A binder to this helical face of a bacterial HEPN domain-containing protein must cover exposed leucine and aromatic side chains while accommodating the acidic and basic residues around them.

Target sequence: MDIQKVKNYWLEEAEDDLRVMYHLFESRDYSYALFFGHLTAEKILKALYVVRNKEHAPYSHNLERVAVLSGIELTDDMSSQLEKISRYNIESRYPDDMREFRKLCTEEFTQNEISQIEEIFKWVRSMLI

Starting nanobody (VHH): QVQLVESGGGLVRPGGSLRLSCAASGSVSNIFSLGWYRQAPGKQRELVARIILLSYTQYADSVKGRFTISRDNAKNAVYLQMNSLKPEDTAVYYCNAELLTRPPEDYWGQGTQVTVSS

Modelled complex:
């Protein structure tokens, strides 16, 4: 398998989702913005996984697990951040959970979470160079 | 390492315009963002505008519709066109670059004063 090609697929997907996250925030679609933030983090971690393990990334939505399998030594703070962001995967939510999640996603909350997602993106991305 | 040099600040009346320029030199590869922050006396530094991954622009709410950020990759330059200036825009404006080094690093210019006063 062409490791560089597969890594670039995940990286480009992560960058596209990051862009979508910002557009959704601008449109005040806060819960969906964080969903794409989750996708961004998942995909950038999968890019790292491919480089580090020289195989296709696992089908997992658990960010903490993908990070560990990619050889990242997680601090407690980083582990907590990844666990929290993993919960923004709205595809697995029931309607009642989704309603409660939407109420949580105020502008201020969402902006703060986006800043944390940016830090994860930058940190993982720097390991790919 | 990267050096950022701002220019274009000055004194202007309310309603006026200024254009800030930031020239980057040195190793300006692997860029996460390029942009402008400002700091008024007694306040925290705040985002004004930035270009993320050389493709997406983000603006502070207070400047939307009045300020426009742009870049010239050939010149390694970023610009801030500031129109309809208000006294509240008075601040030192800093150019910033966030690079994807190991670990990621921020670089800052010296700042340029913008004063909006009658």
């Amino acid at each position: 398998m062409d490791i560089q090609k597969v890594k670039n697929y995940w990286l480009e997907e992560a960058e596209d989702d990051l862009r979508v996250m910002y557009h959704l925030f601008e449109s005040r679609d806060y819960s969906y913005a964080l969903f794409f933030g989750h996708l961004t983090a998942e995909k950038i971690l999968k890019a790292l996984y491919v480089v580090r393990n020289k195989e296709h990334a696992p089908y997992s939505h658990n960010l903490e697990r993908v990070a560990v399998l990619s050889g990242i030594e997680l601090t407690d703070d980083m582990s907590s951040q990844l666990e929290k962001i993993s919960r923004y995967n709205i595809e697995s939510r029931y309607p009642d959970d989704m309603r409660e999640f939407r109420k949580l996603c105020t502008e201020e909350f969402t902006q703060n979470e986006i800043s944390q997602i940016e830090e994860i993106f930058k940190w993982v991305r720097s390991m790919l160079i | 390492q990267v050096q950022l040099v701002e220019s274009g600040g000055g004194l202007v009346r309310p309603g006026g315009s200024l254009r800030l320029s930031c020239a980057a030199s040195g190793s300006v590869s692997n860029i996460f963002s390029l942009g402008w922050y400002r700091q008024a006396p007694g306040k925290q530094r705040e985002l004004v505008a930035r270009i993320i991954l050389l493709s997406y622009t983000q603006y502070a709410d207070s400047v939307k519709g009045r300020f426009t950020i742009s870049r010239d990759n050939a010149k390694n330059a970023v610009y801030l066109q500031m129109n309809s200036l208000k006294p509240e825009d008075t601040a030192v404006y800093y150019c910033n670059a966030e690079l994807l080094t190991r670990p990621p690093e921020d670089y800052w210019g010296q700042g340029t004063q913008v004063t909006v006063s009658s």

Numbering is sequential along each chain and follows no antibody scheme. All structures and binding outcomes were predictions, untested by experiment. Each round modified the reference, the best design up to that point, and swaps were carried forward only where stated.

## Round 1: F32M/L53Y

In CDR1, Phe32 lay against target Leu18, Glu118, Phe121 and Lys122, while Leu53 in CDR2 met target Glu15 and Phe121. Predicted binding was far weaker after the swaps. No reliable binding orientation emerged, and neither swap could be blamed individually.

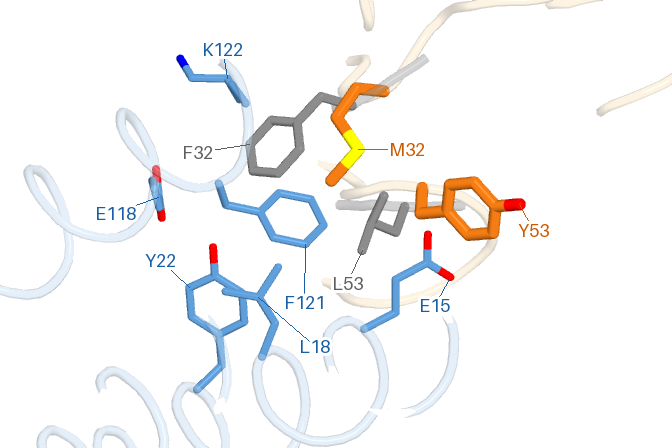
F32M/L53Y overlaid on the reference pose near target Leu18 and Phe121, with old side chains gray, new ones orange and target residues blue. Dashes in these pictures mark polar contacts in a single prediction; some don't hold up in repeat predictions, and the text doesn't count them.

## Round 2: F32Y/I52W

Phe32, beside target Leu18 and Phe121, gained a hydroxyl, and CDR2's Ile52, on target Tyr22, became tryptophan. The pair greatly weakened predicted binding. The nanobody could not be placed confidently, perhaps because one or both larger side chains crowded the interface.

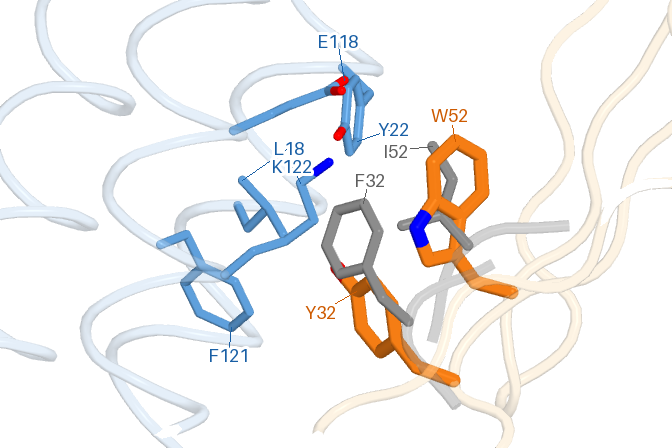
F32Y/I52W overlaid on the reference pose near target Leu18, Tyr22 and Phe121.

## Round 3: S55D

Ser55 in CDR2 only grazed target Arg19. With aspartate there, predicted binding was stronger, and this design became the reference. Asp55 formed a salt bridge with Arg19, which probably steadied the loop: binder Leu53 also reached that arginine, binder Gln58 met target Tyr22, and binder Tyr56 hydrogen-bonded to the target's His23 backbone.

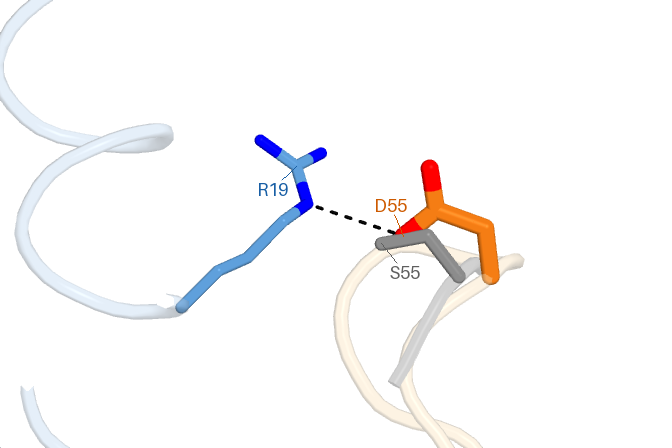
S55D beside target Arg19.

## Round 4: I52F/Y56F

Both CDR2 residues touched target Tyr22, and Tyr56 also engaged target Arg19 and the His23 backbone. Predicted binding became much weaker, with no dependable pose. Phenylalanine lacks tyrosine's hydroxyl and is bulkier than isoleucine; either difference may have mattered.

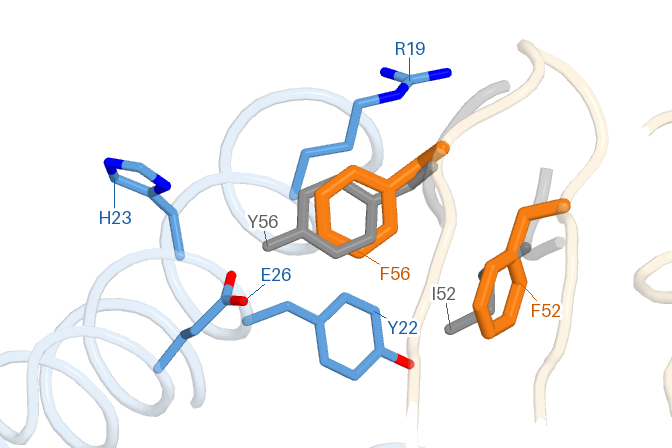
I52F/Y56F overlaid on the reference pose near target Arg19, Tyr22 and His23.

## Round 5: D55Y/E98D

Asp55 paired with target Arg19, while Glu98 in CDR3 paired with target Lys122, close to target Glu119. The result was far weaker predicted binding. Asp98 kept its salt bridge, but Tyr55 merely rested against Arg19, and binder Tyr56 lost its backbone hydrogen bond. The missing charge at position 55 was the likelier cause.

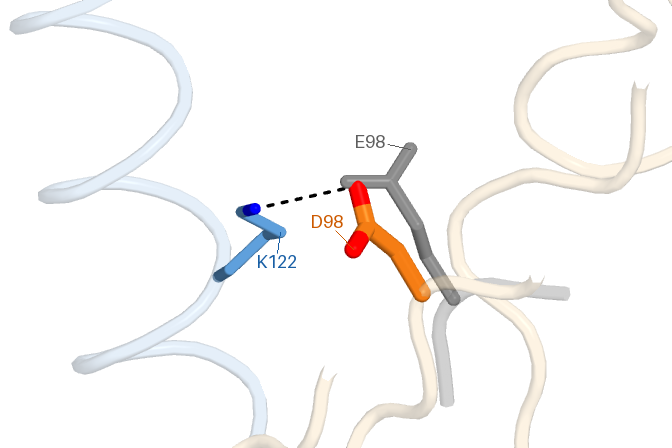
E98D beside target Lys122.

## Round 6: N30S/R102E

Asn30 in CDR1 contacted target Ile129, and Arg102 in CDR3 brushed target Ser126, Met127 and Ile129. Predicted binding weakened sharply. Ser30 skimmed target Arg125, and Glu102 stayed lightly against Ser126 and Met127. These small contact changes did not explain the loss.

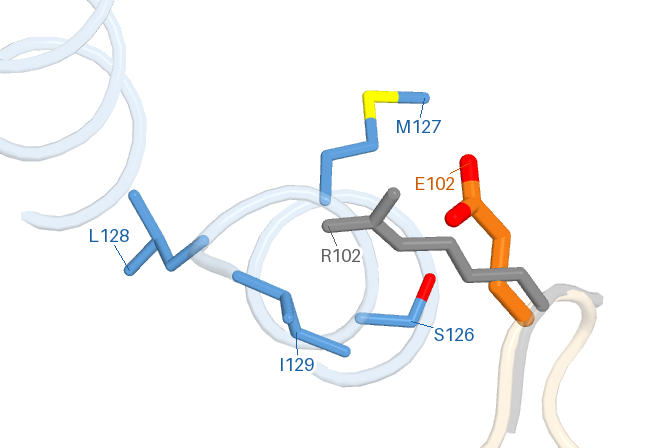
R102E near target Ser126, Met127 and Ile129.

## Round 7: Y56F/L100P

Tyr56 engaged target Arg19, Tyr22 and His23, while Leu100 in CDR3 lay along target Lys122 and Arg125. This variant was predicted to bind far more weakly and had no trustworthy pose. Removing the hydroxyl or constraining CDR3 with proline could each have been responsible.

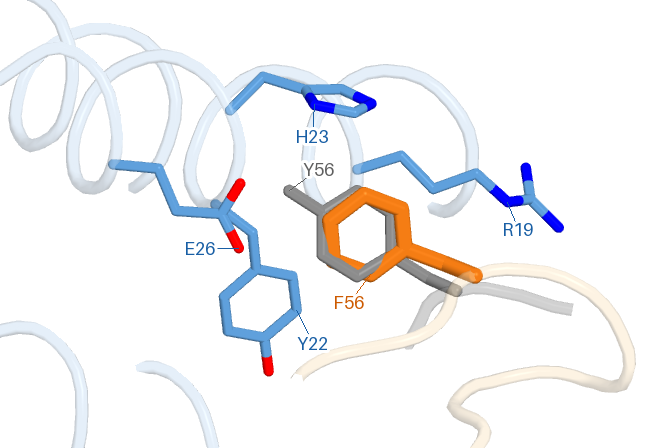
Y56F overlaid on the reference pose near target Tyr22, His23 and Glu26.

## Round 8: D55Q/R102L

Asp55 held the salt bridge to target Arg19, whereas Arg102 only skirted the target's C-terminus. Replacing both left predicted binding much weaker. Leu102 remained peripheral, Gln55 made no lasting contact, and binder Tyr56 lost its packing with target Tyr22 and its bond to His23. This again suggested that position 55 needed its charge.

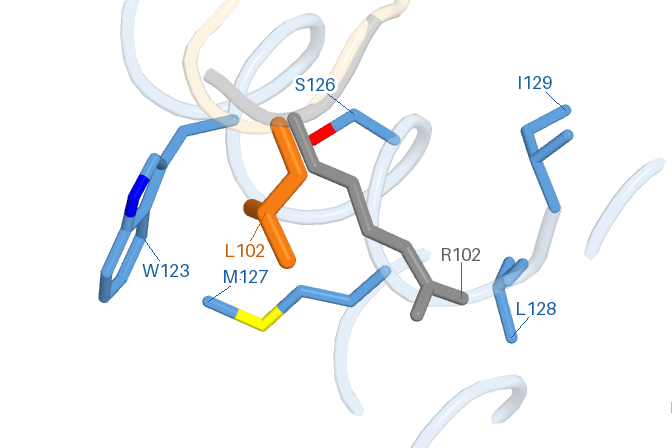
R102L near target Trp123, Ser126 and Met127.

## Round 9: L53N

Leu53 nestled against target Glu15 and Arg19. This swap alone made predicted binding far weaker. Asn53 scarcely reached target Glu15 and Leu18, and binder Tyr56 lost its backbone hydrogen bond. A polar amide was probably a poor substitute for leucine against the hydrocarbon stems of these charged residues.

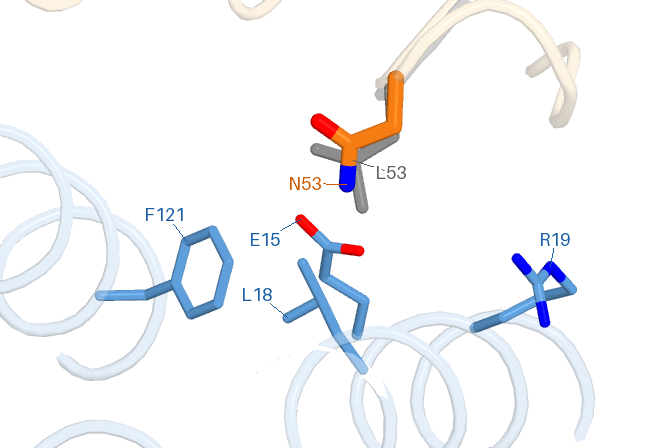
L53N among target Glu15, Leu18, Arg19 and Phe121.

## Round 10: R102Y

Arg102 made glancing contact with target Ser126, Met127 and Ile129. Predicted binding was essentially unchanged, so the reference stood. Tyr102 settled against Ser126 and Met127, but closer packing at this edge apparently added little.

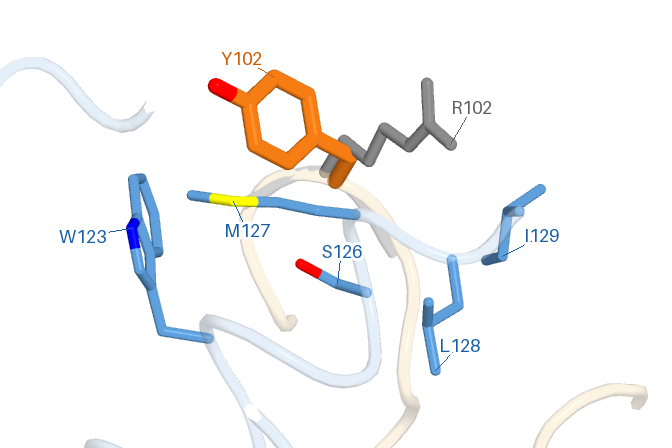
R102Y near target Ser126 and Met127.

## Round 11: L100Y/T101S

In CDR3, Leu100 rested on target Lys122 and Arg125, and Thr101 just reached target Ser126. Together the swaps strengthened predicted binding, and both were kept. Tyr100 spanned target Phe121, Lys122, Arg125 and Ser126, Ser101 formed a backbone-to-backbone hydrogen bond with Lys122, and binder Arg102 met target Trp123. The broader ring and a reseated loop may both have helped.

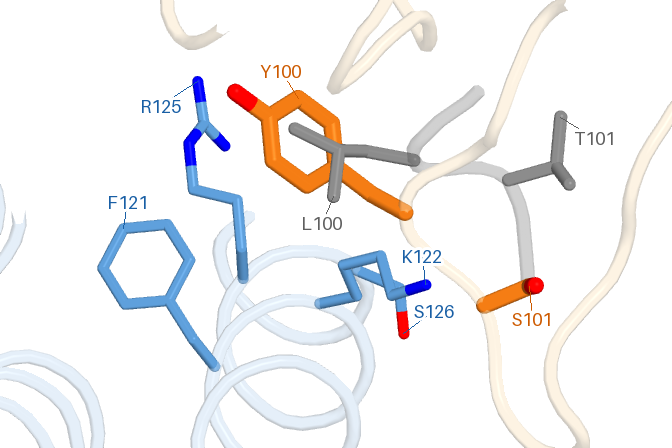
L100Y/T101S with target Phe121, Lys122, Arg125 and Ser126.

## Round 12: N30R/E98D

By now Asn30 had no persistent contact, and Glu98 sat near the like-charged target Glu118 without its earlier salt bridge. Stronger predicted binding made this variant the reference. Asp98, though still near Glu118, packed against target Lys122 and restored the bridge, while Arg30 found no stable partner. The shorter acid plausibly helped, but it was never tested alone.

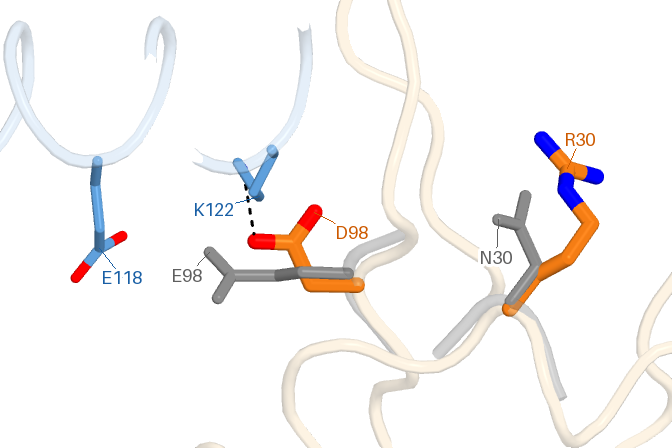
N30R/E98D with target Glu118 and Lys122.

## Round 13: L53W/D55W

Leu53 now contacted target Glu15, Leu18, Arg19 and Phe121, and Asp55 still paired with Arg19. With two tryptophans, predicted binding was much weaker. Both rings kept those neighbors, but the salt bridge vanished, as did binder Tyr56's hydrogen bonds to target His23 and Glu26. Added bulk seemingly could not replace these polar interactions.

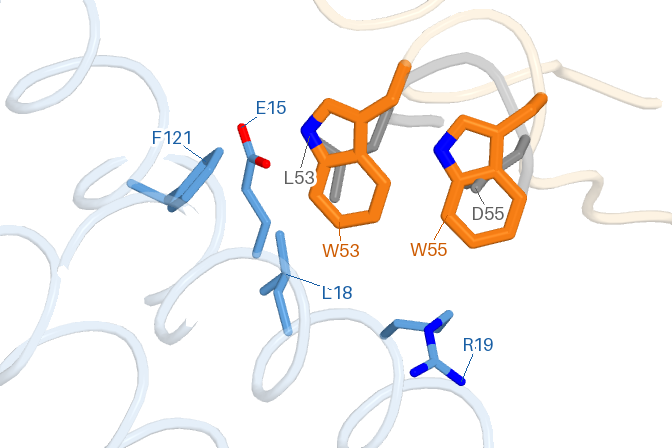
L53W/D55W among target Glu15, Leu18, Arg19 and Phe121.

## Round 14: I52L

Ile52, resting on target Tyr22, was exchanged for its isomer. Far weaker predicted binding followed. Leu52 still touched Tyr22, but binder Tyr56 traded its hydrogen bond to target His23 for simple packing. Isoleucine's branching near the backbone may have helped position the loop.

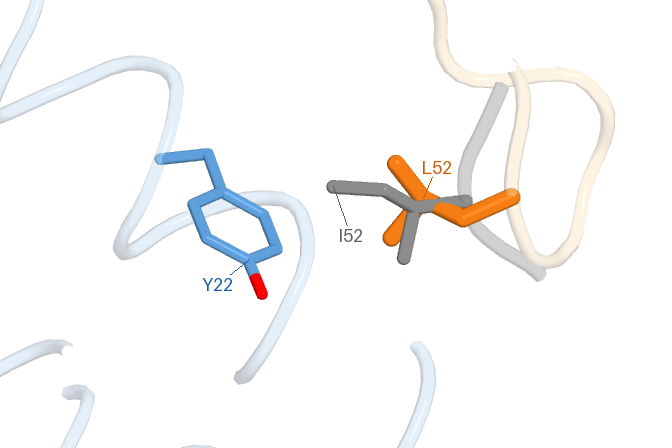
I52L beside target Tyr22.

## Round 15: R102G

Arg102 now leaned on target Met78 and Trp123. Removing its side chain left predicted binding about the same, and arginine was retained. Gly102 grazed target Trp123 and Ser126, while binder Ser101 gained a backbone hydrogen bond with Trp123. Either that bond compensated or the arginine had contributed little.

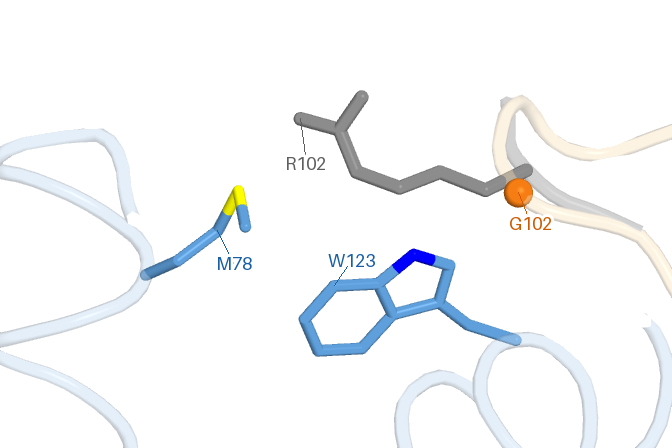
R102G near target Met78 and Trp123.

## Round 16: R50K/Y100L

Arg50 in CDR2 formed a salt bridge with target Glu118, and Tyr100 covered target Phe121, Lys122, Arg125 and Ser126. Predicted binding was weaker. Lys50 held no steady contact, and Leu100 exchanged Phe121 for target Ile129. Lysine's shorter reach, the missing ring or both could account for the loss.

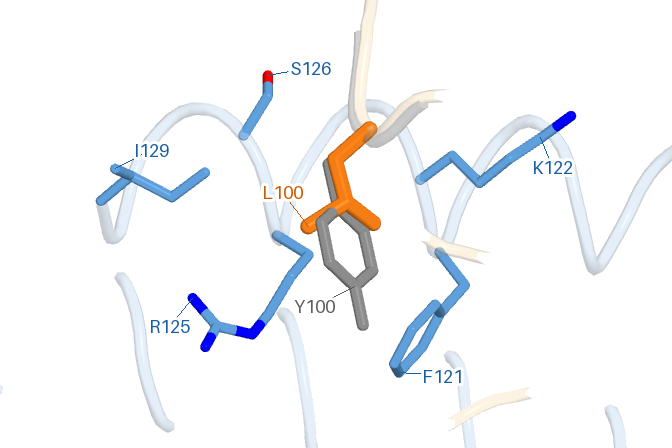
Y100L with target Phe121, Lys122, Arg125, Ser126 and Ile129.

## Final design and site preferences

The best design came from round 12 and carried N30R/S55D/E98D/L100Y/T101S. Its interface was modelled confidently, and its predicted binding was far stronger than the starting nanobody's.

Final sequence: QVQLVESGGGLVRPGGSLRLSCAASGSVSRIFSLGWYRQAPGKQRELVARIILLDYTQYADSVKGRFTISRDNAKNAVYLQMNSLKPEDTAVYYCNADLYSRPPEDYWGQGTQVTVSS

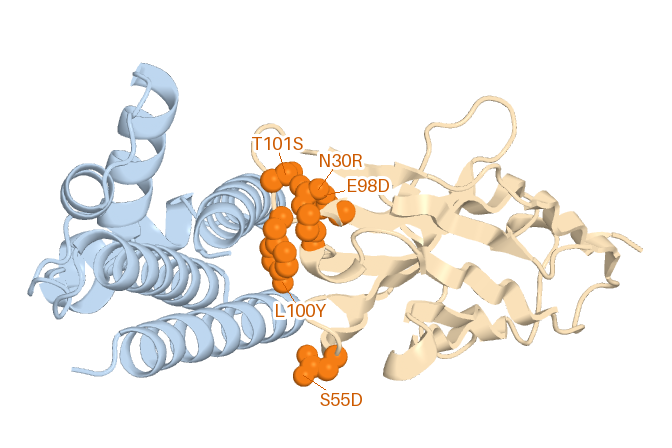
The final complex, with the target pale blue, the binder pale orange and side chains that differ from the start as orange spheres.

The predictions favored a hydrophobic center, with binder Phe32 and Leu53 over target Leu18 and Phe121, and binder Ile52 on target Tyr22. Around it they favored complementary charges: binder Arg50, Asp55 and Asp98 opposite target Glu118, Arg19 and Lys122, respectively. Binder Tyr56 supplied hydrogen bonds to the target's His23 backbone and Glu26, while binder Tyr100 and Ser101, favored as a pair, added aromatic packing and a backbone bond around target Lys122. Binder position 102 tolerated tyrosine or glycine, and position 30 made no steady contact.

The predictions disfavored a small polar residue at binder position 53 and even the isomeric leucine at 52. Paired swaps also argued, less directly, against removing the charge at 55, putting aromatics at 52 or 53, or replacing Phe32 or Tyr56. Every variant that lost Tyr56's hydrogen bond to target His23 had far weaker predicted binding, suggesting that swaps in CDR2 should preserve its geometry.